Side chains at the interface of a minibinder and an HTH domain protein

Our target is an HTH cro/C1-type domain-containing protein from Cytophagales, or possibly one domain of it: MQTNVLKPIRELINEALPANMQFKPTKDFYQQVGINKHRFSKIMRGEIQPQRNELYTIAAHFQIPAHKLL

Our starting design is a 90-residue minibinder: SEREERRELLEVARRLLRLAREAVERGEGDEQFRRKIAQAEQLTQELEDADRRTAGSDSPAVRAALAVLSDELFWYLFQLRWRYLQRRRQ

Computed backbone of the complex, before any changes:
């Protein structure tokens, strides 16, 4: 049971990665996912909702099942 | 393996169905959403029955259908969480 406040996608990604690893986007990352840097930053902070295809593309890049981003 | 894939799919589907039923109990979801829940419950039961049989085999079409329904339930639930986040920012 999820007992806490809704988490931004950035936190969910960090929890799914190994504990000693942090997500740090590169220049190639933004081109590979097709999301510009400013929009991506807003999505990660929870300021705007990603499109469905964007969410799955982000999840696939990090090799995280999309449902874990709930 | 086919059995491993079935069990993984069932784990995901069970979690999403629990969350979806809770959303309906809170008054969320339209008729289409409720139909997707019922369909996913039926397919989940079919796969659970297959998992209980020693030599049980299931249909790849059933697994594919449940995966699609799980994705639809996930996306709806994701949008609900987003609406709650937006309300807190107001």
């Amino acid at each position: 049971m999820q007992t806490n406040v809704l988490k931004p996608i950035r936190e969910l990604i960090n929890e799914a990665l190994p504990a000693n690893m942090q997500f740090k986007p590169t220049k190639d990352f933004y081109q590979q996912v097709g999301i510009n840097k400013h929009r991506f930053s807003k999505i990660m902070r929870g300021e705007i909702q990603p499109q469905r295809n964007e969410l799955y593309t982000i999840a696939a890049h990090f090799q995280i099942p999309a449902h874990k981003l709930l | 393996s086919e059995r491993e894939e079935r069990r993984e799919l069932l784990e995901v589907a069970r979690r999403l169905l629990r969350l979806a039923r809770e959303a309906v109990e809170r008054g969320e979801g339209d008729e289409q959403f409720r139909r997707k829940i019922a369909q996913a419950e039926q397919l989940t039961q079919e796969l659970e029955d297959a998992d209980r049989r020693t030599a049980g085999s299931d249909s790849p079409a059933v697994r594919a259908a449940l995966a699609v329904l799980s994705d639809e339930l996930f996306w709806y639930l994701f949008q609900l969480r987003w609406r709650y986040l937006q309300r807190r920012r107001q």

Let's look at the site. The binder lays its third helix across a stretch of target that includes the hydrophobic L6, I9, P50, L55 and L70, along with R52, Y56 and the loop around G46. Its first helix meets the target's H67. Structures and outcomes here are computed, not measured, with each effect judged by comparing predicted interfaces. Every variant makes one swap in the running best, initially the starting design.

We begin with W75M, in helix 3, where the binder's tryptophan rests against the target's Q51, R52 and L55. Predicted binding is weaker. Methionine reaches only R52, the pose shifts, and the binder's E72 loses its salt bridge to that arginine. The broad ring probably helps seat the helix in a way a thin chain cannot, and W75 stays.

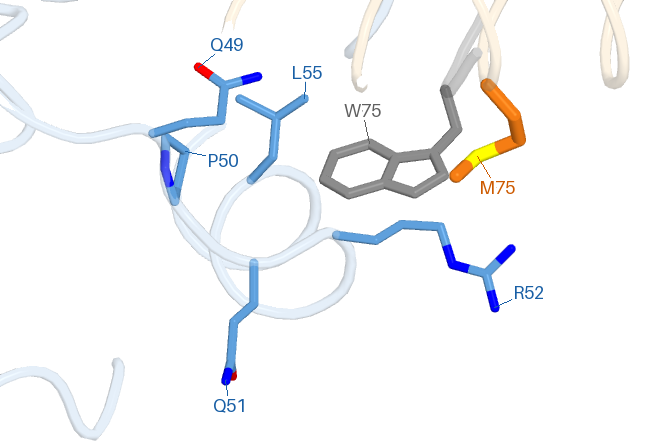
W75M near the target's Q51, R52 and L55, with the old side chain in gray, the new one in orange and target residues in blue. In every panel, a dashed line is a polar contact in that particular model; the text counts only contacts that most of the models share.

Next door, F74M replaces a ring that touches the target's L55, Y56, A66, H67 and L70. The modelled interaction gets weaker. Methionine misses both leucines, and although the binder's D71 gains a hydrogen bond to the target's Y56, the E72 salt bridge goes. Being hydrophobic seems insufficient here without the ring's shape, so F74 remains.

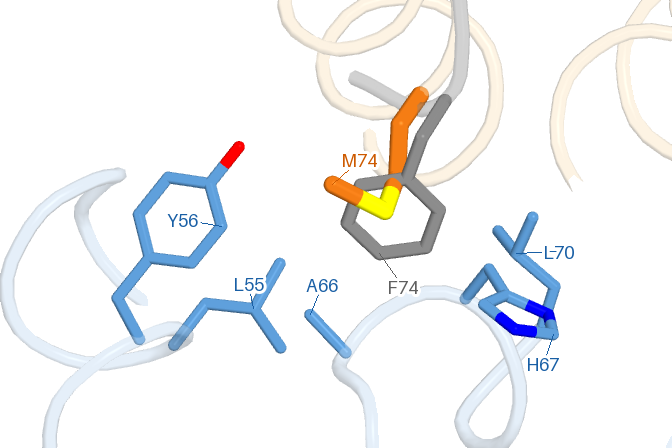
F74M among the target's L55, Y56, A66, H67 and L70.

In helix 1, L16D puts aspartate in place of a leucine that just grazes the target's L70. This is predicted to be very harmful, and it is dropped. No reliable pose emerges. So slight a contact hardly explains that; perhaps the leucine supports the binder's own fold, where burying a charge would be costly.

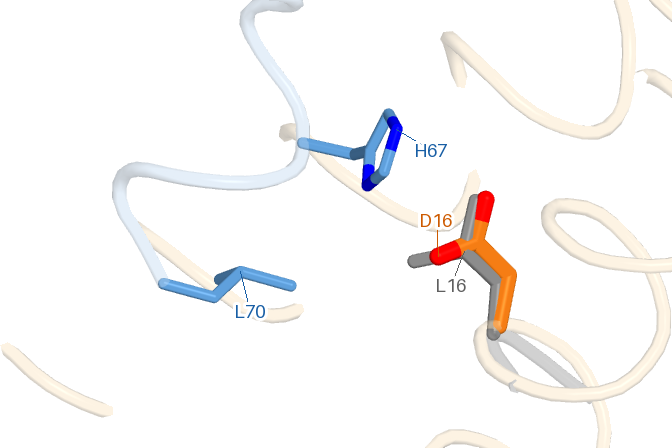
L16D, laid onto the earlier design's pose, with the target's H67 and L70.

Back in helix 3, D71M changes an aspartate in marginal contact with the target's R52 and Y56. Predicted binding is far weaker, and the running best stands. The variant cannot be placed on the target with confidence. One possibility is that this spot, beside a charged group and a hydroxyl, needs a polar side chain.

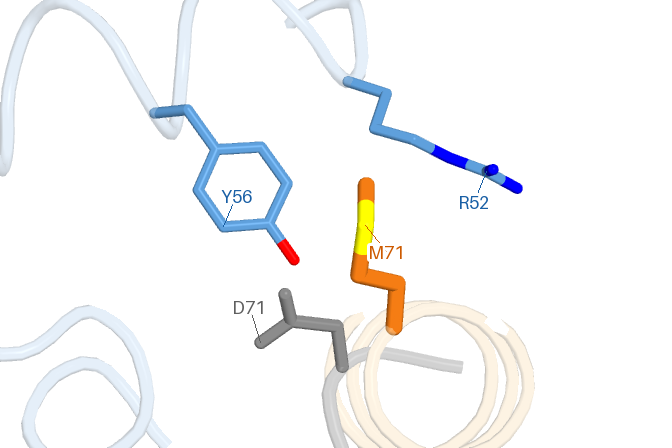
D71M beside the target's R52 and Y56.

Further along that helix, Y84L replaces a tyrosine that only brushes the target's L6. The modelled interaction gets stronger, and this becomes the running best. Leucine settles against L6, plausibly a better fit between two aliphatic side chains. In helix 1, the binder's E5 now meets the target's P65 and H67, and E8 hydrogen-bonds to that histidine, while V12 loses touch with it. The E72 salt bridge disappears too, which suggests it is dispensable.

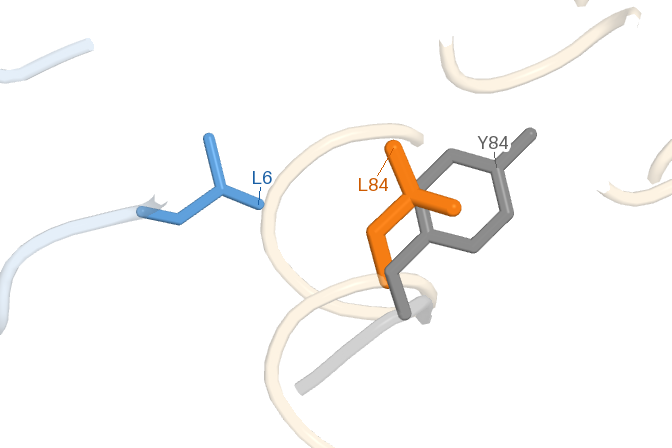
Y84L next to the target's L6.

With L84 in place, F74S puts serine where the ring spans the target's L55, Y56, A66, H67 and L70. The swap is predicted to be harmful and is discarded. Serine only skims Y56, H67 and L70, and the binder's E8, D71 and W82 lose contacts as well. The E72 salt bridge returns, but apparently cannot make up for the missing nonpolar surface.

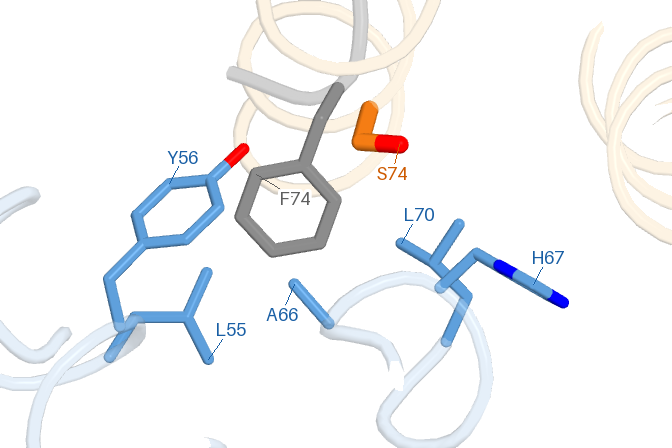
F74S with the target's L55, Y56, A66, H67 and L70.

Now take D71Q. In the running best, this aspartate hydrogen-bonds to the target's Y56. Predicted binding is about the same, so D71 stays. Glutamine leans against Y56, while the binder's E72 pairs with the target's R52 and its W82 reaches the target's E47. The negative charge at position 71 appears unnecessary.

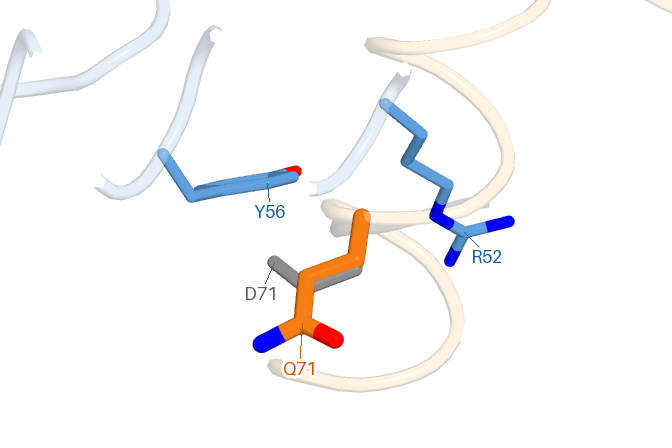
D71Q near the target's R52 and Y56.

F78K introduces lysine in the middle of helix 3, where phenylalanine contacts the target's I9, Q49, P50, L55 and L70. The modelled interaction gets much weaker, and F78 is retained. There is no trustworthy pose to inspect. A likely reason is that lysine removes the ring and brings a charge into a largely hydrophobic patch, which offers little to replace the water around it.

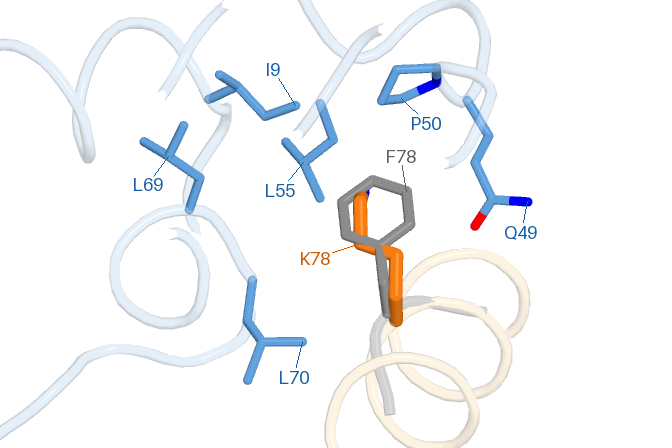
F78K among the target's I9, Q49, P50, L55, L69 and L70.

E5Q neutralizes a helix 1 glutamate lying against the target's P65 and H67. It is predicted to be harmless, with no gain to carry forward. Glutamine keeps both partners, so the contact probably owes little to charge.

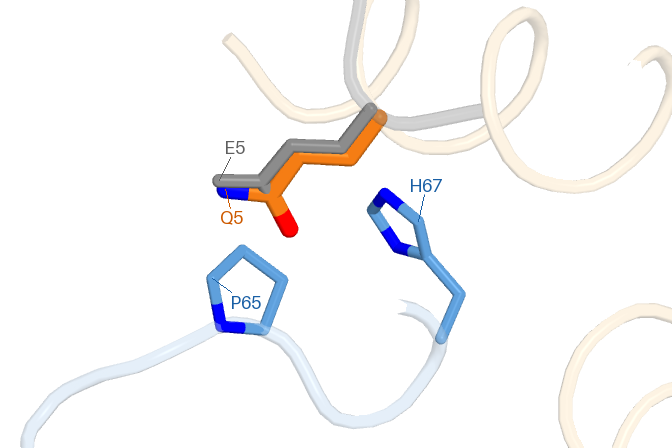
E5Q alongside the target's P65 and H67.

At the end of helix 3, R89Q replaces an arginine that hydrogen-bonds to the backbone of the target's R45. Predicted binding hardly moves, and R89 stays. Glutamine gives up that bond and merely grazes the target's G46. An interaction at an exposed helix end may be worth little, since water competes for it.

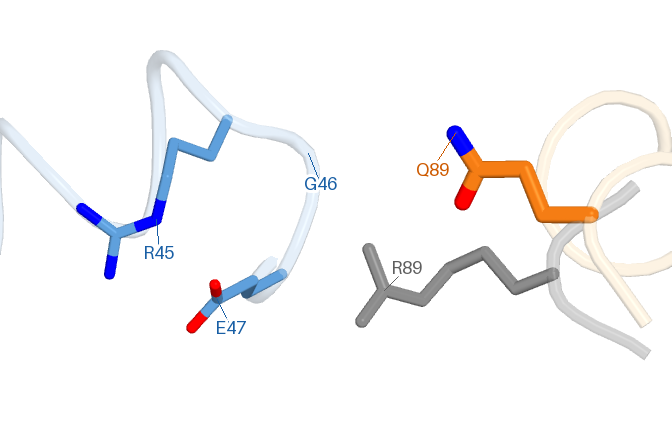
R89Q by the target's R45, G46 and E47.

D71S puts a small hydroxyl side chain in place of the aspartate bonded to the target's Y56. The modelled interaction is essentially unchanged, as is the running best. Serine hydrogen-bonds to the target's Y56 and R52, its backbone also bonds to R52, and the E72 salt bridge returns. Notice that extra polar contacts need not improve a prediction. Serine and glutamine are both tolerated, which fits a preference for polarity, though methionine was tried before Y84L.

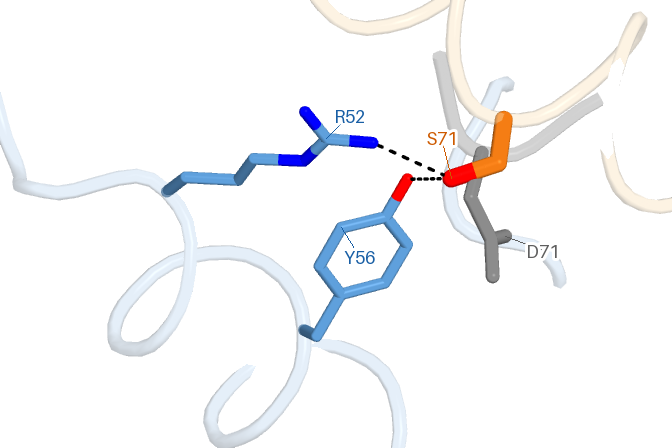
D71S with the target's R52 and Y56.

R88Q, late in helix 3, changes an arginine that scarcely reaches the target's N4. Predicted binding is far stronger, and Q88 joins L84 in the running best. Glutamine lies against the target's V5 and L6 and hydrogen-bonds to the L6 backbone. Elsewhere, the binder's L19 meets the target's N4, its W82 meets E47, and its D71 backbone bonds to R52. Loops often leave backbone groups available, and the shorter, neutral amide probably fits this one well enough to steady the wider interface.

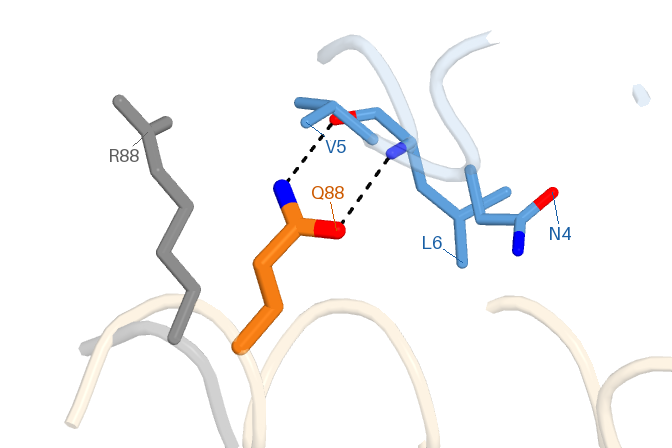
R88Q beside the target's N4, V5 and L6.

Over in helix 2, R34V replaces an arginine with no lasting target contact. The swap is predicted to be neutral and is not kept. Valine also stays clear of the target, and the binder's D71 backbone bond is lost at no evident cost.

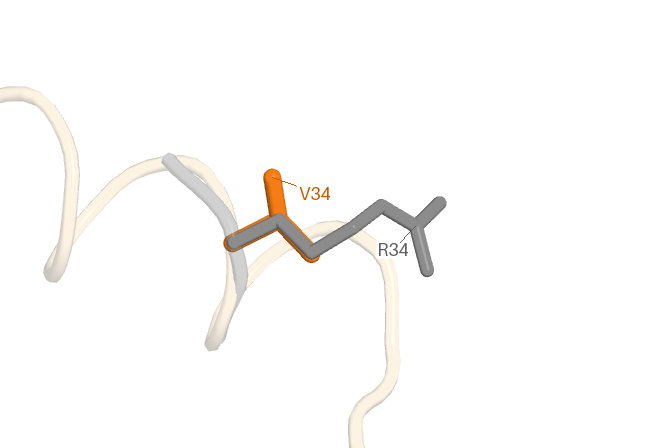
R34V, with no target residue close enough to be drawn.

E22H alters a helix 1 glutamate at the very edge of the target's N4. Predicted binding stays level, so E22 remains. Histidine finds no steady partner, suggesting that this position lies outside the working interface.

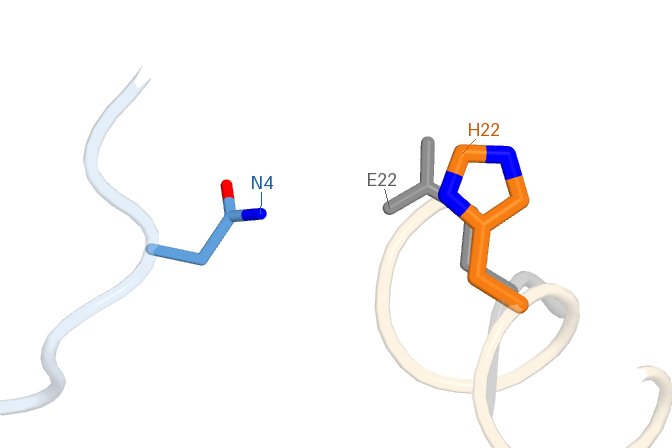
E22H near the target's N4.

F74L puts a branched aliphatic side chain where the ring contacts the target's L55, Y56, A66, H67 and L70. The modelled interaction gets weaker, and the ring stays. Like methionine, leucine keeps Y56, A66 and H67 but misses L55 and L70; the binder's D71 backbone bond also goes. Taken together, the swaps here suggest that phenylalanine's value lies in spanning the whole patch.

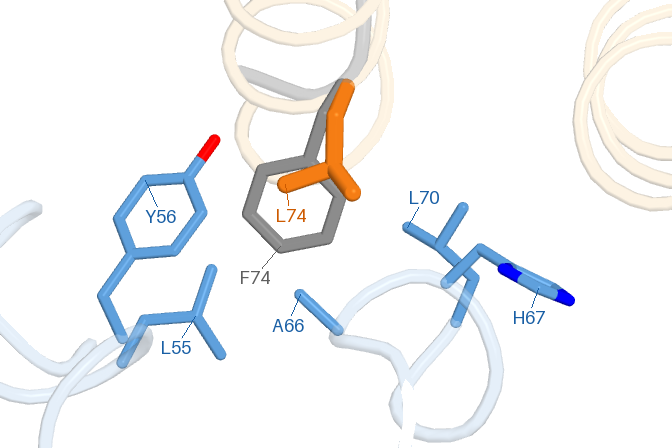
F74L amid the target's L55, Y56, A66, H67 and L70.

L84I moves the branch point of the side chain resting on the target's L6. This is predicted to be harmless, though it does not displace the running best. Isoleucine keeps the contact, the binder's L16 also reaches L6, and Q88 bonds to the backbone of the target's N4. Either aliphatic shape seems to serve.

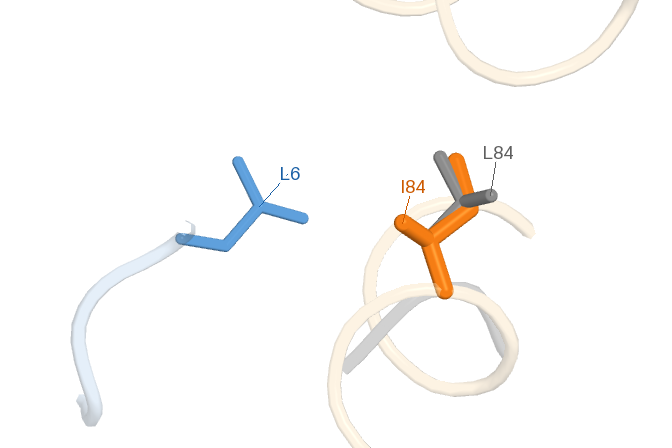
L84I next to the target's L6.

E5D shortens the glutamate that touches the target's P65 and H67. There is little change in predicted binding, and E5 stays. Aspartate holds the same contacts, so the position appears tolerant of length as well as charge.

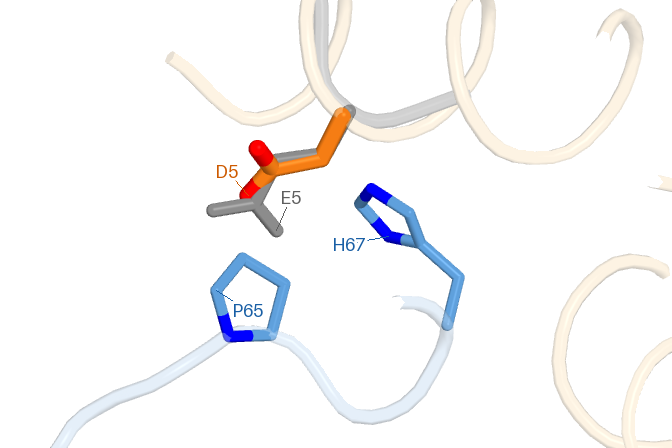
E5D with the target's P65 and H67.

L19Y places an aromatic ring in helix 1, where leucine meets the target's N4. The modelled interaction holds steady, and the swap is left behind. Tyrosine contacts the target's L6 instead, perhaps an even trade.

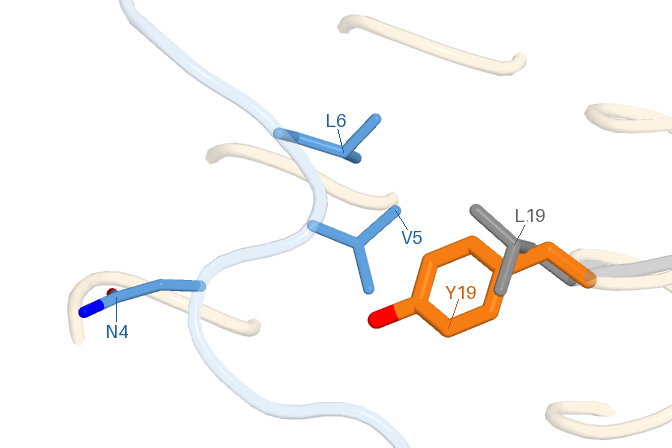
L19Y near the target's N4, V5 and L6.

L19E gives that same leucine, against the target's N4, a charged replacement. Predicted binding is much the same, so L19 remains. Glutamate keeps the contact and adds a hydrogen bond to N4. Such tolerance is what we might expect at a partly exposed rim.

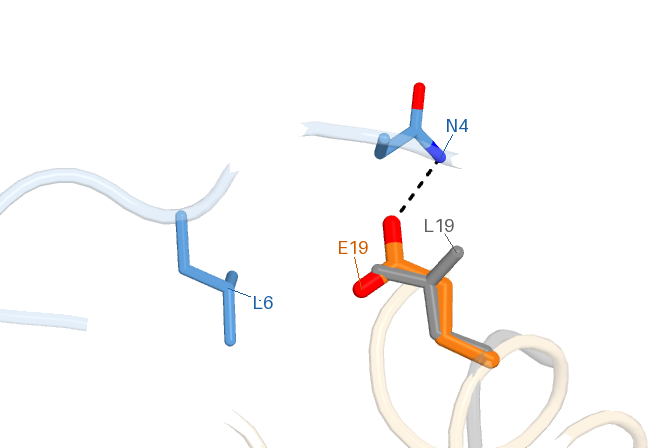
L19E beside the target's N4 and L6.

The overall best therefore carries Y84L and R88Q. Its modelled interface is confident, and its predicted binding is far stronger than that of the starting design. Here is its sequence: SEREERRELLEVARRLLRLAREAVERGEGDEQFRRKIAQAEQLTQELEDADRRTAGSDSPAVRAALAVLSDELFWYLFQLRWRLLQRQRQ

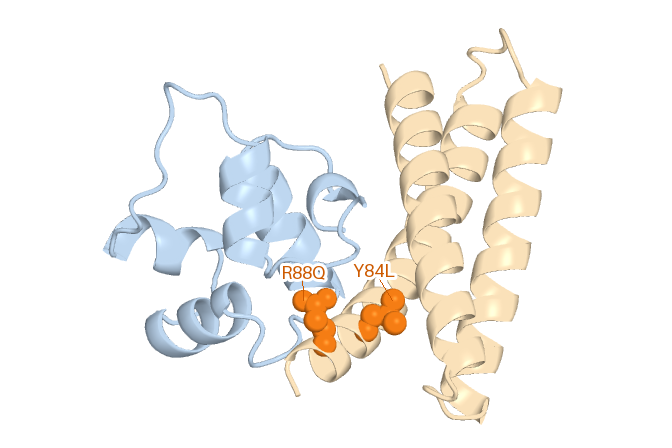
The final complex, with the target in pale blue, the binder in pale orange and the side chains changed by Y84L and R88Q as orange spheres.

So what does this target want? The predictions favor an aromatic core on the binder's third helix: F74 spanning the target's L55, Y56, A66, H67 and L70, W75 against Q51, R52 and L55, and F78 in the hydrophobic patch around I9 and P50. The binder's R81 and W82 also make broad contact, though neither was varied. Toward the target's N-terminal loop, the predictions favor leucine or isoleucine at binder position 84 to meet L6, and glutamine at 88 to bond with that residue's backbone.

They also favor a polar residue at binder position 71 and keeping leucine at 16, while positions 5, 19, 22, 34 and 89 tolerate the swaps tried. They argue against replacing the rings at 74 or 75 with smaller side chains, putting a charge at 16 or 78, or placing methionine at 71, and they show no clear reward for adding a salt bridge to the target's R52.